# Designing a minibinder against a PTS sugar transporter subunit IIB

The starting design is an 83-residue minibinder that lays its second helix and the edge of its sheet against the target, subunit IIB of a bacterial PTS sugar transporter. All structures and binding changes here are computed predictions, not laboratory measurements.

Target sequence: MKILLICAVGMSTSLIVKKMQEIAPEGIQIKADASSNLNEIIDGYDVVLIGPQIRFRETQIREIAKDKNIAVGLIEPIWYGRLMVKEILEYALDLGKERG

Starting design: GRKEIERATKKAIKLAKKAVKKVLGRPHELRHKAERHGDDVNVDVTLILDKGEEIPEEDLEELVKDFFDIATKYGLIIELYLN

Predicted structure:
Amino acid sequence: MKILLICAVGMSTSLIVKKMQEIAPEGIQIKADASSNLNEIIDGYDVVLIGPQIRFRETQIREIAKDKNIAVGLIEPIWYGRLMVKEILEYALDLGKERG
Amino acid sequence: GRKEIERATKKAIKLAKKAVKKVLGRPHELRHKAERHGDDVNVDVTLILDKGEEIPEEDLEELVKDFFDIATKYGLIIELYLN
Repeated sequence: MKILLICAVGMSTSLIVKKMQEIAPEGIQIKADASSNLNEIIDGYDVVLIGPQIRFRETQIREIAKDKNIAVGLIEPIWYGRLMVKEILEYALDLGKERG
Repeated sequence: GRKEIERATKKAIKLAKKAVKKVLGRPHELRHKAERHGDDVNVDVTLILDKGEEIPEEDLEELVKDFFDIATKYGLIIELYLN
């Protein structure tokens, strides 16, 4: 399963990605990217997580992902701000299972 | 309005400076840029490091959480960058 975090790519993002990868099950790949070039960056991912900093782009991201069999979810702000990486990872894994 | 956003941002930056001094043990320069996206106000805060300065991961984590608490208090979205 490949998980993409679309976000502002600041210090909170760097910490979240690092910590998520440390606790993720074998075979789970986690990457972060900015919201530019959305059509290019989401290809090949199973799950796309939207950071609270770019939630204003949620509709655009969901529209691009609609026909690509990519599960999309918005990260709760408190998860992001408090570095609650277990909750973020479980959310992503659940989204990936529902994709089917 | 715009003036309310500027006041909230100024107050948030004042608290962010205090948080940096508390966590890192001395004051640092902060630069910021605020942008409005609909109802969201995004504030990018850049912490200016001294030459050769490195921040321990646990301090960086504490700053990120402190900045989130400040952002929540003023209805902003704040992201921390290092320079």

Helix 2 covers the target's M11, L15 and residues 77–83, and forms salt bridges with its K18, K19 and R82. Strand 3 runs along target residues 8–12, while strands 1 and 2 reach the target's Q53, R55 and F56. Mutations always refer to the binder.

## Candidate 1: F68→Y

F68, in helix 2, rests against the target's P77, I78, G81 and R82. Given F68→Y, the binder is expected to bind no differently. Tyrosine touches the same residues, and its hydroxyl finds no target partner. The starting design stays.

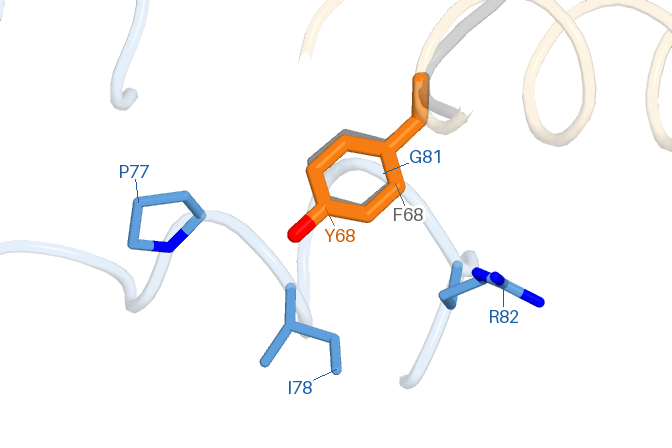
F68→Y beside target P77, I78, G81 and R82, with the old side chain gray, the new one orange and target residues blue. Throughout, dashed lines are the polar contacts of just the one model drawn; the text counts only contacts that most of the models share.

## Candidate 2: H37→Y + L80→F

H37 in strand 1 touches the target's F56, and L80 in strand 3 meets its M11 through both packing and a backbone hydrogen bond. The predicted effect of H37→Y + L80→F is detrimental. Both larger residues keep those contacts, which leaves the decline unexplained. The pair is dropped.

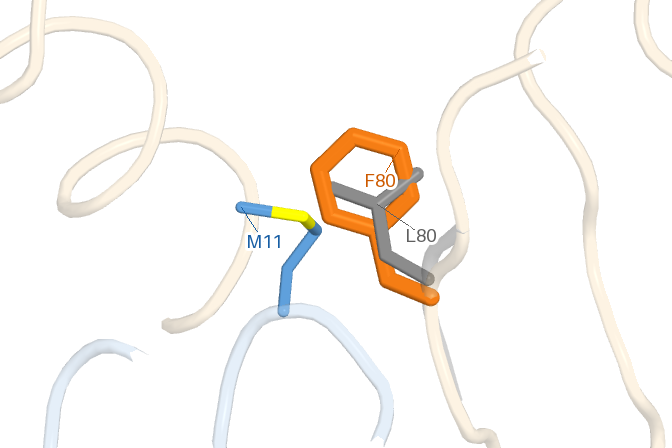
L80→F beside target M11.

## Candidate 3: I77→T + Y81→F

In strand 3, I77 touches the target's Q53, while Y81 lies against its G10 and hydrogen-bonds to its A8 backbone. Once I77→T + Y81→F is made, the modelled interaction is strengthened, giving a new best design so far.

Both positions keep their packing, and the bond to A8 goes with the hydroxyl. Binder E79 trades the target's S12 side chain for hydrogen bonds to its G10 backbone and Y80. That rearrangement may help, but neither mutation can be credited alone.

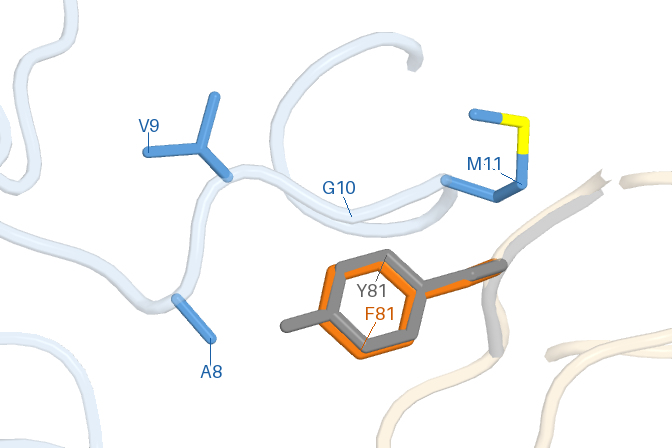
Y81→F beside target A8, V9, G10 and M11.

## Candidate 4: L80→D

Binder L80 lies against the target's M11. With L80→D, predicted binding gets far worse, and leucine stays. Aspartate adds hydrogen bonds to the target's S12, but binder E79 loses its hold on the backbone there and at M11. The adjacent acids may compete, and a charge probably suits methionine poorly.

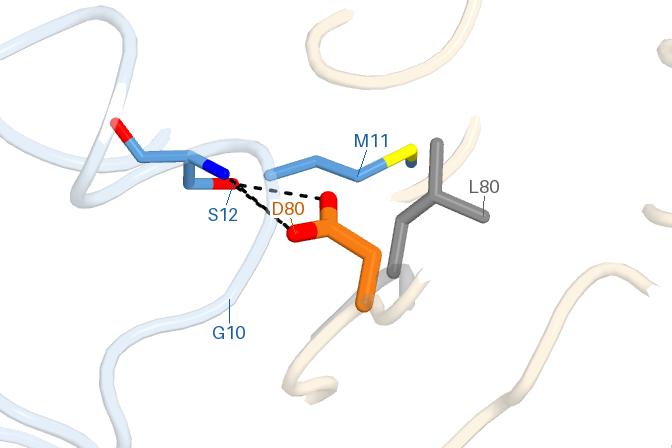
L80→D beside target G10, M11 and S12.

## Candidate 5: L80→Q + F81→I

Binder L80 and F81 cover the target's M11 and G10, respectively. Given L80→Q + F81→I, the binder is predicted to bind far worse. Glutamine keeps the backbone bond to M11 but loses the packing, and isoleucine only grazes the target's V9 and G10. Either loss of nonpolar contact could be responsible, and neither mutation is kept.

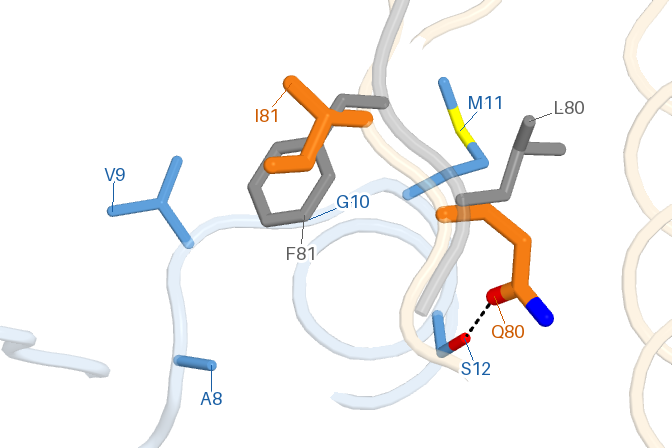
L80→Q + F81→I beside target residues 8–12.

## Candidate 6: F68→H

Binder F68 spans the target's P77, I78, G81 and R82. The computed effect of F68→H is neutral. The smaller ring reaches only G81 and R82, suggesting that contact with P77 and I78 is dispensable in this design. Phenylalanine stays.

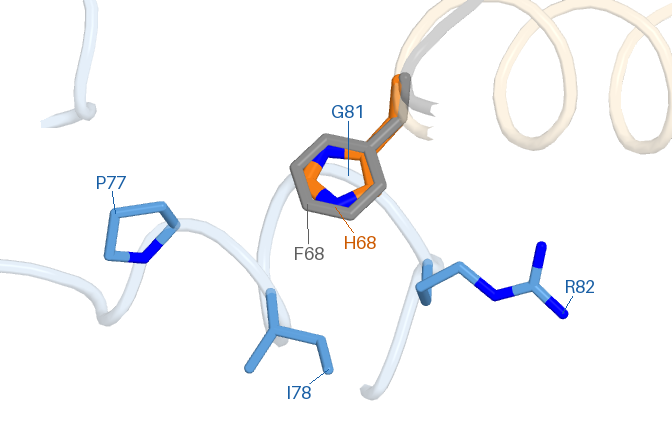
F68→H beside target P77, I78, G81 and R82.

## Candidate 7: L15→E

The binder's own L15, in helix 1, has no lasting contact with the target. Once L15→E is made, the predicted interaction is preserved. Glutamate also stays clear of the interface, which probably explains the tolerance. It is not carried forward.

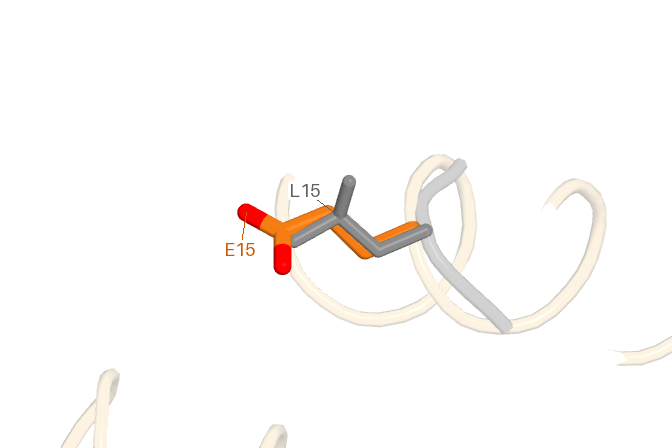
L15→E, with no target residue near enough to draw.

## Candidate 8: D40→Y + N42→M

In strand 2, D40 forms a salt bridge with the target's R55, and N42 touches its Q53 and hydrogen-bonds to that residue's backbone. With D40→Y + N42→M, modelled binding gets worse, so both are dropped.

Tyrosine lies against the target's R55 and F56 and bonds to the Q53 and F56 backbones, while methionine only touches Q53. These contacts may not repay the lost polar pairings, or binder E79's lost bonds to target G10 and Y80.

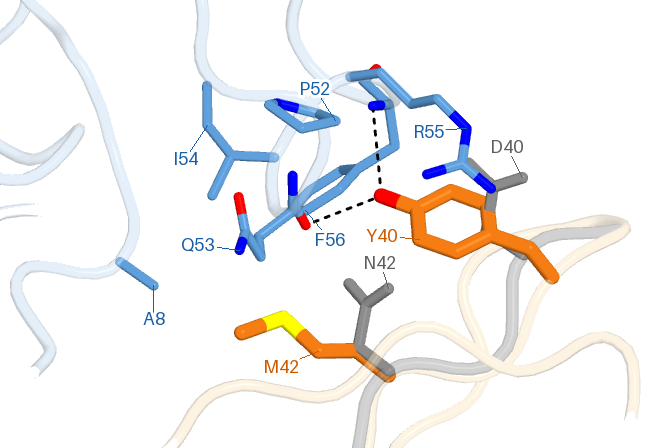
D40→Y + N42→M beside target Q53, R55 and F56.

## Candidate 9: T77→L

Binder T77 touches only the target's Q53. Given T77→L, the binder is predicted to bind better, and this becomes the best design so far.

Leucine also reaches the target's P52 and makes a backbone hydrogen bond to Q53. The binder's V43 backbone and D44 now bond to Q53 too. Unlike threonine or isoleucine, leucine does not branch next to the backbone, which may let Q53 settle against the sheet.

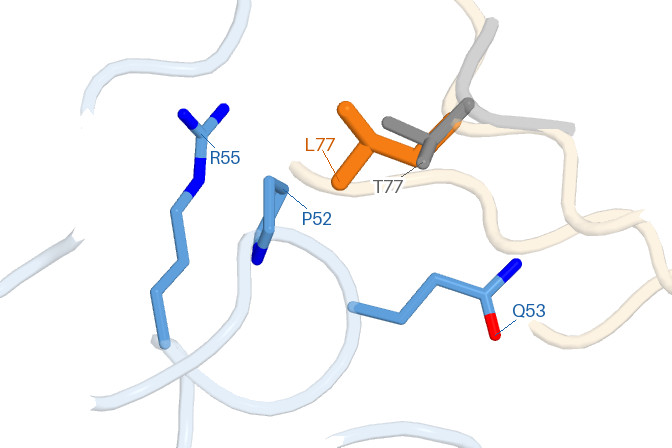
T77→L beside target P52, Q53 and R55.

## Candidate 10: L60→P + E79→D

L60 in helix 2 touches the target's M11 and L15. Binder E79 lies against target A8, G10 and Y80, hydrogen-bonding to Y80 and the G10 and S12 backbones. The predicted effect of L60→P + E79→D is severely detrimental, and both are discarded.

Proline loses the target's L15 and may distort the helix. The shorter aspartate bonds to the target's Q53 in place of glutamate's partners, and binder V43 and D44 release Q53. Either mutation could be the cause.

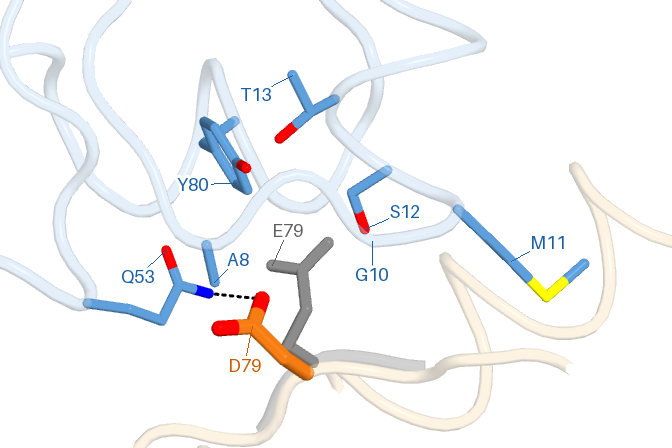
E79→D beside target G10, S12, Q53 and Y80.

## Candidate 11: E57→K + E79→Q

E57 in helix 2 forms salt bridges with the target's K18 and K19, while binder E79 bonds to its G10, S12 and Y80. Once E57→K + E79→Q is made, the computed interaction is badly undermined, so both acids stay.

Binder K57 faces like charges, and neutral Q79 bonds to the target's Q53 instead. Repulsion and lost backbone bonds are both plausible causes.

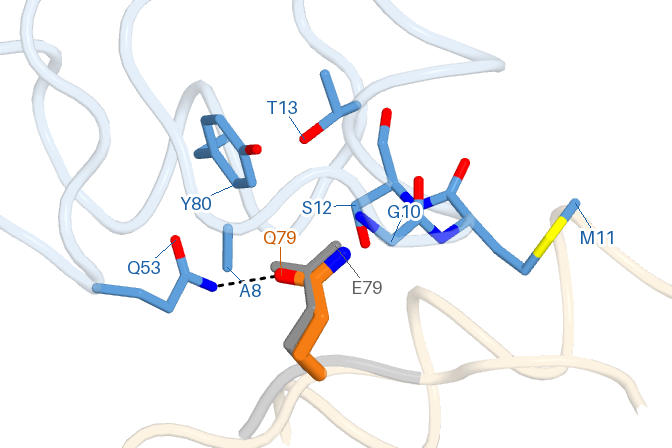
E79→Q beside target G10, S12, Q53 and Y80.

## Candidate 12: F81→V

Binder F81 now lies against the target's A8 and G10. With F81→V, predicted binding gets worse. Valine just brushes the target's V9 and G10, and binder V43 and D44 lose their bonds to its Q53. A flat ring probably covers this loop better than a short, branched side chain. Phenylalanine stays.

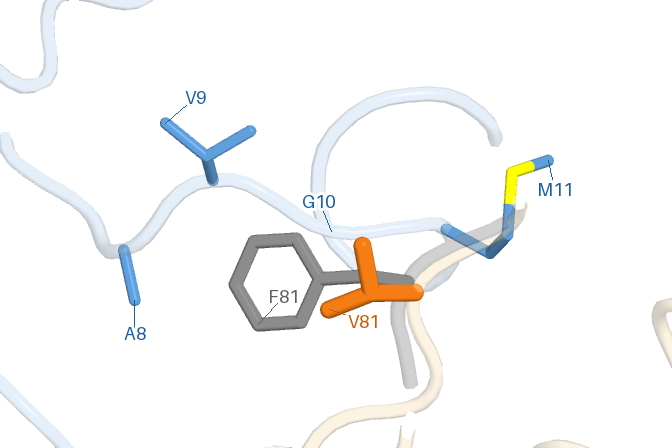
F81→V beside target A8, V9 and G10.

## Candidate 13: L77→V + I78→V

Binder L77 meets the target's P52 and Q53, and binder I78 only skims Q53. Given L77→V + I78→V, the binder is expected to bind far worse, so the pair is dropped.

V77 still touches both residues, but the bonds to Q53 from binder positions 43, 44 and 77 disappear. This fits a cost for branching near the backbone at 77, though V78 may also alter the binder's own packing.

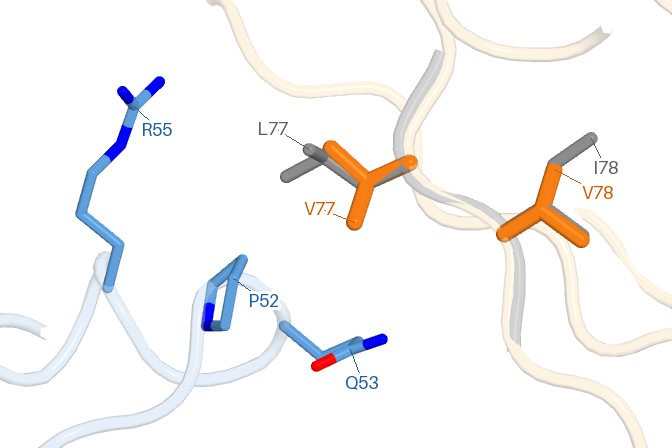
L77→V + I78→V beside target P52, Q53 and R55.

## Candidate 14: E61→K

E61 in helix 2 touches the target's L15, K19 and L83 and forms a salt bridge with K19. The modelled effect of E61→K is neutral. Lysine loses K19 but still lies against both leucines, so this salt bridge seems to add little. Glutamate stays.

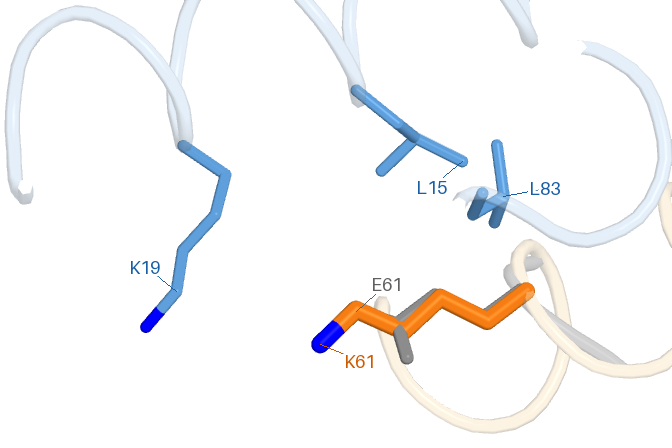
E61→K beside target L15, K19 and L83.

## Candidate 15: V43→D

V43 in strand 2 hydrogen-bonds to the target's Q53 through its backbone. Once V43→D is made, the predicted interaction is greatly weakened, and valine stays.

Aspartate makes no lasting target contact, and binder D40 and N42 lose the target's R55 and Q53. Aspartate is a poor strand former and may unsettle this stretch of sheet.

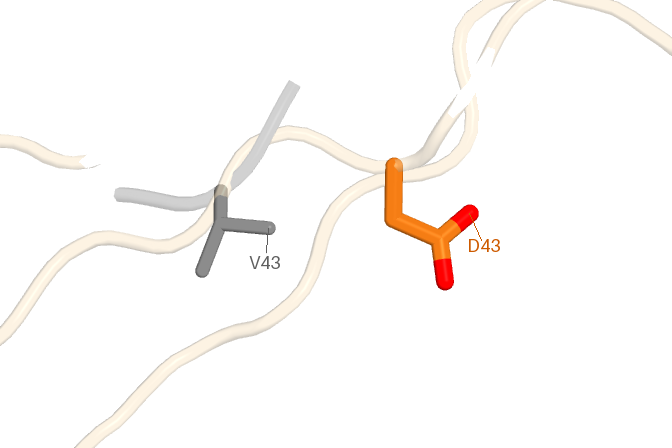
V43→D, with the old binder overlaid on the new pose and no target residue near enough to draw.

## Candidate 16: F68→Y

Binder F68 still rests against the target's P77, I78, G81 and R82, now in a design carrying L77 and F81. With F68→Y, computed binding gets worse, so phenylalanine stays.

The ring's contacts are unchanged, as in candidate 1, and do not explain the result. Binder V43 and D44 lose bonds to the target's Q53 that the starting design never had, which may account for the different outcomes.

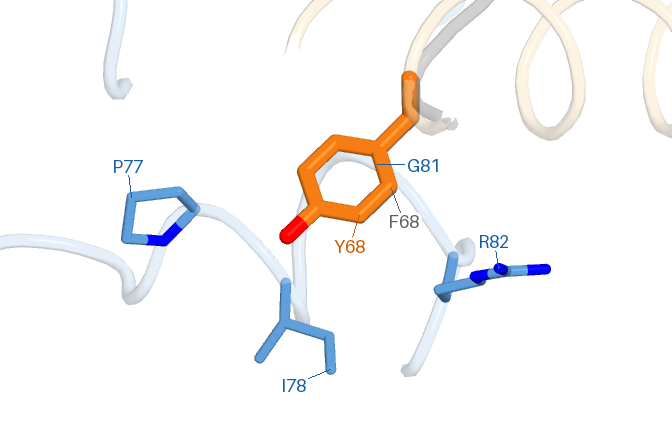
F68→Y beside target P77, I78, G81 and R82.

## Candidate 17: E79→K

Binder E79 hydrogen-bonds to the target's Y80 and its G10 and S12 backbones. Given E79→K, the binder is predicted to bind far worse, and glutamate stays.

Lysine bonds to the target's A8 backbone, T13 and Y80, but not to G10 or S12, and binder V43 and D44 release its Q53. Backbone NH groups where a loop enters a helix often welcome a negative charge, and lysine cannot accept their hydrogen bonds.

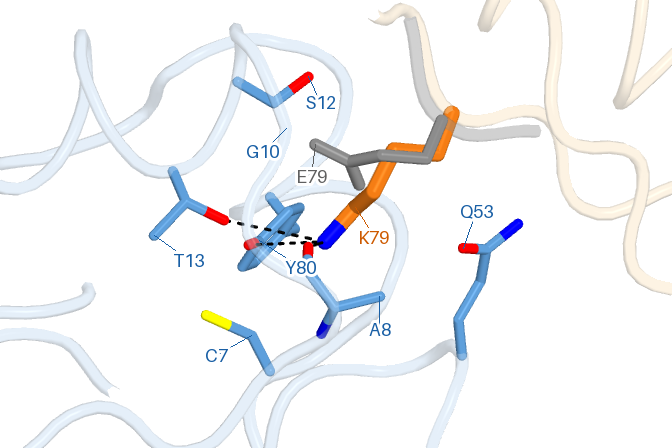
E79→K beside target A8, G10, S12, T13 and Y80.

## Final design and target preferences

The best design overall is candidate 9, which differs from the start by I77→L + Y81→F. It is predicted to bind better than the start, with a confidently modelled interface.

Final sequence: GRKEIERATKKAIKLAKKAVKKVLGRPHELRHKAERHGDDVNVDVTLILDKGEEIPEEDLEELVKDFFDIATKYGLLIELFLN

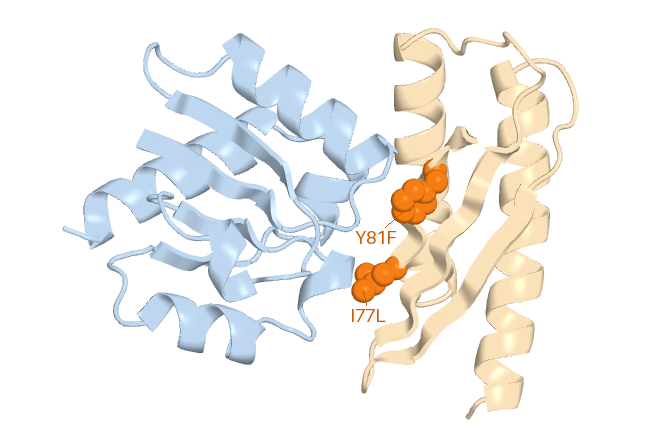
The final complex, with the target pale blue, the binder pale orange and side chains that differ from the start as orange spheres.

The predictions favor an interface carried by strand 3. Against target residues 8–12, the binder does best with glutamate at 79 to reach the backbone, leucine at 80 against M11 and a flat ring at 81. Around the target's Q53, the predictions favor binder L77 and V43, with the polar D40, N42 and D44 nearby.

In helix 2, they support keeping L60, F68 and an acid at 57 facing the target's lysines, although 57 and 60 are only changed alongside 79. Binder position 61 tolerates a charge reversal.

The predictions argue against lysine at 79, aspartate at 43 or 80, and short, branched side chains at 81. Extra hydrogen bonds appear to be a poor trade when they displace the existing ones to the target's loop or Q53.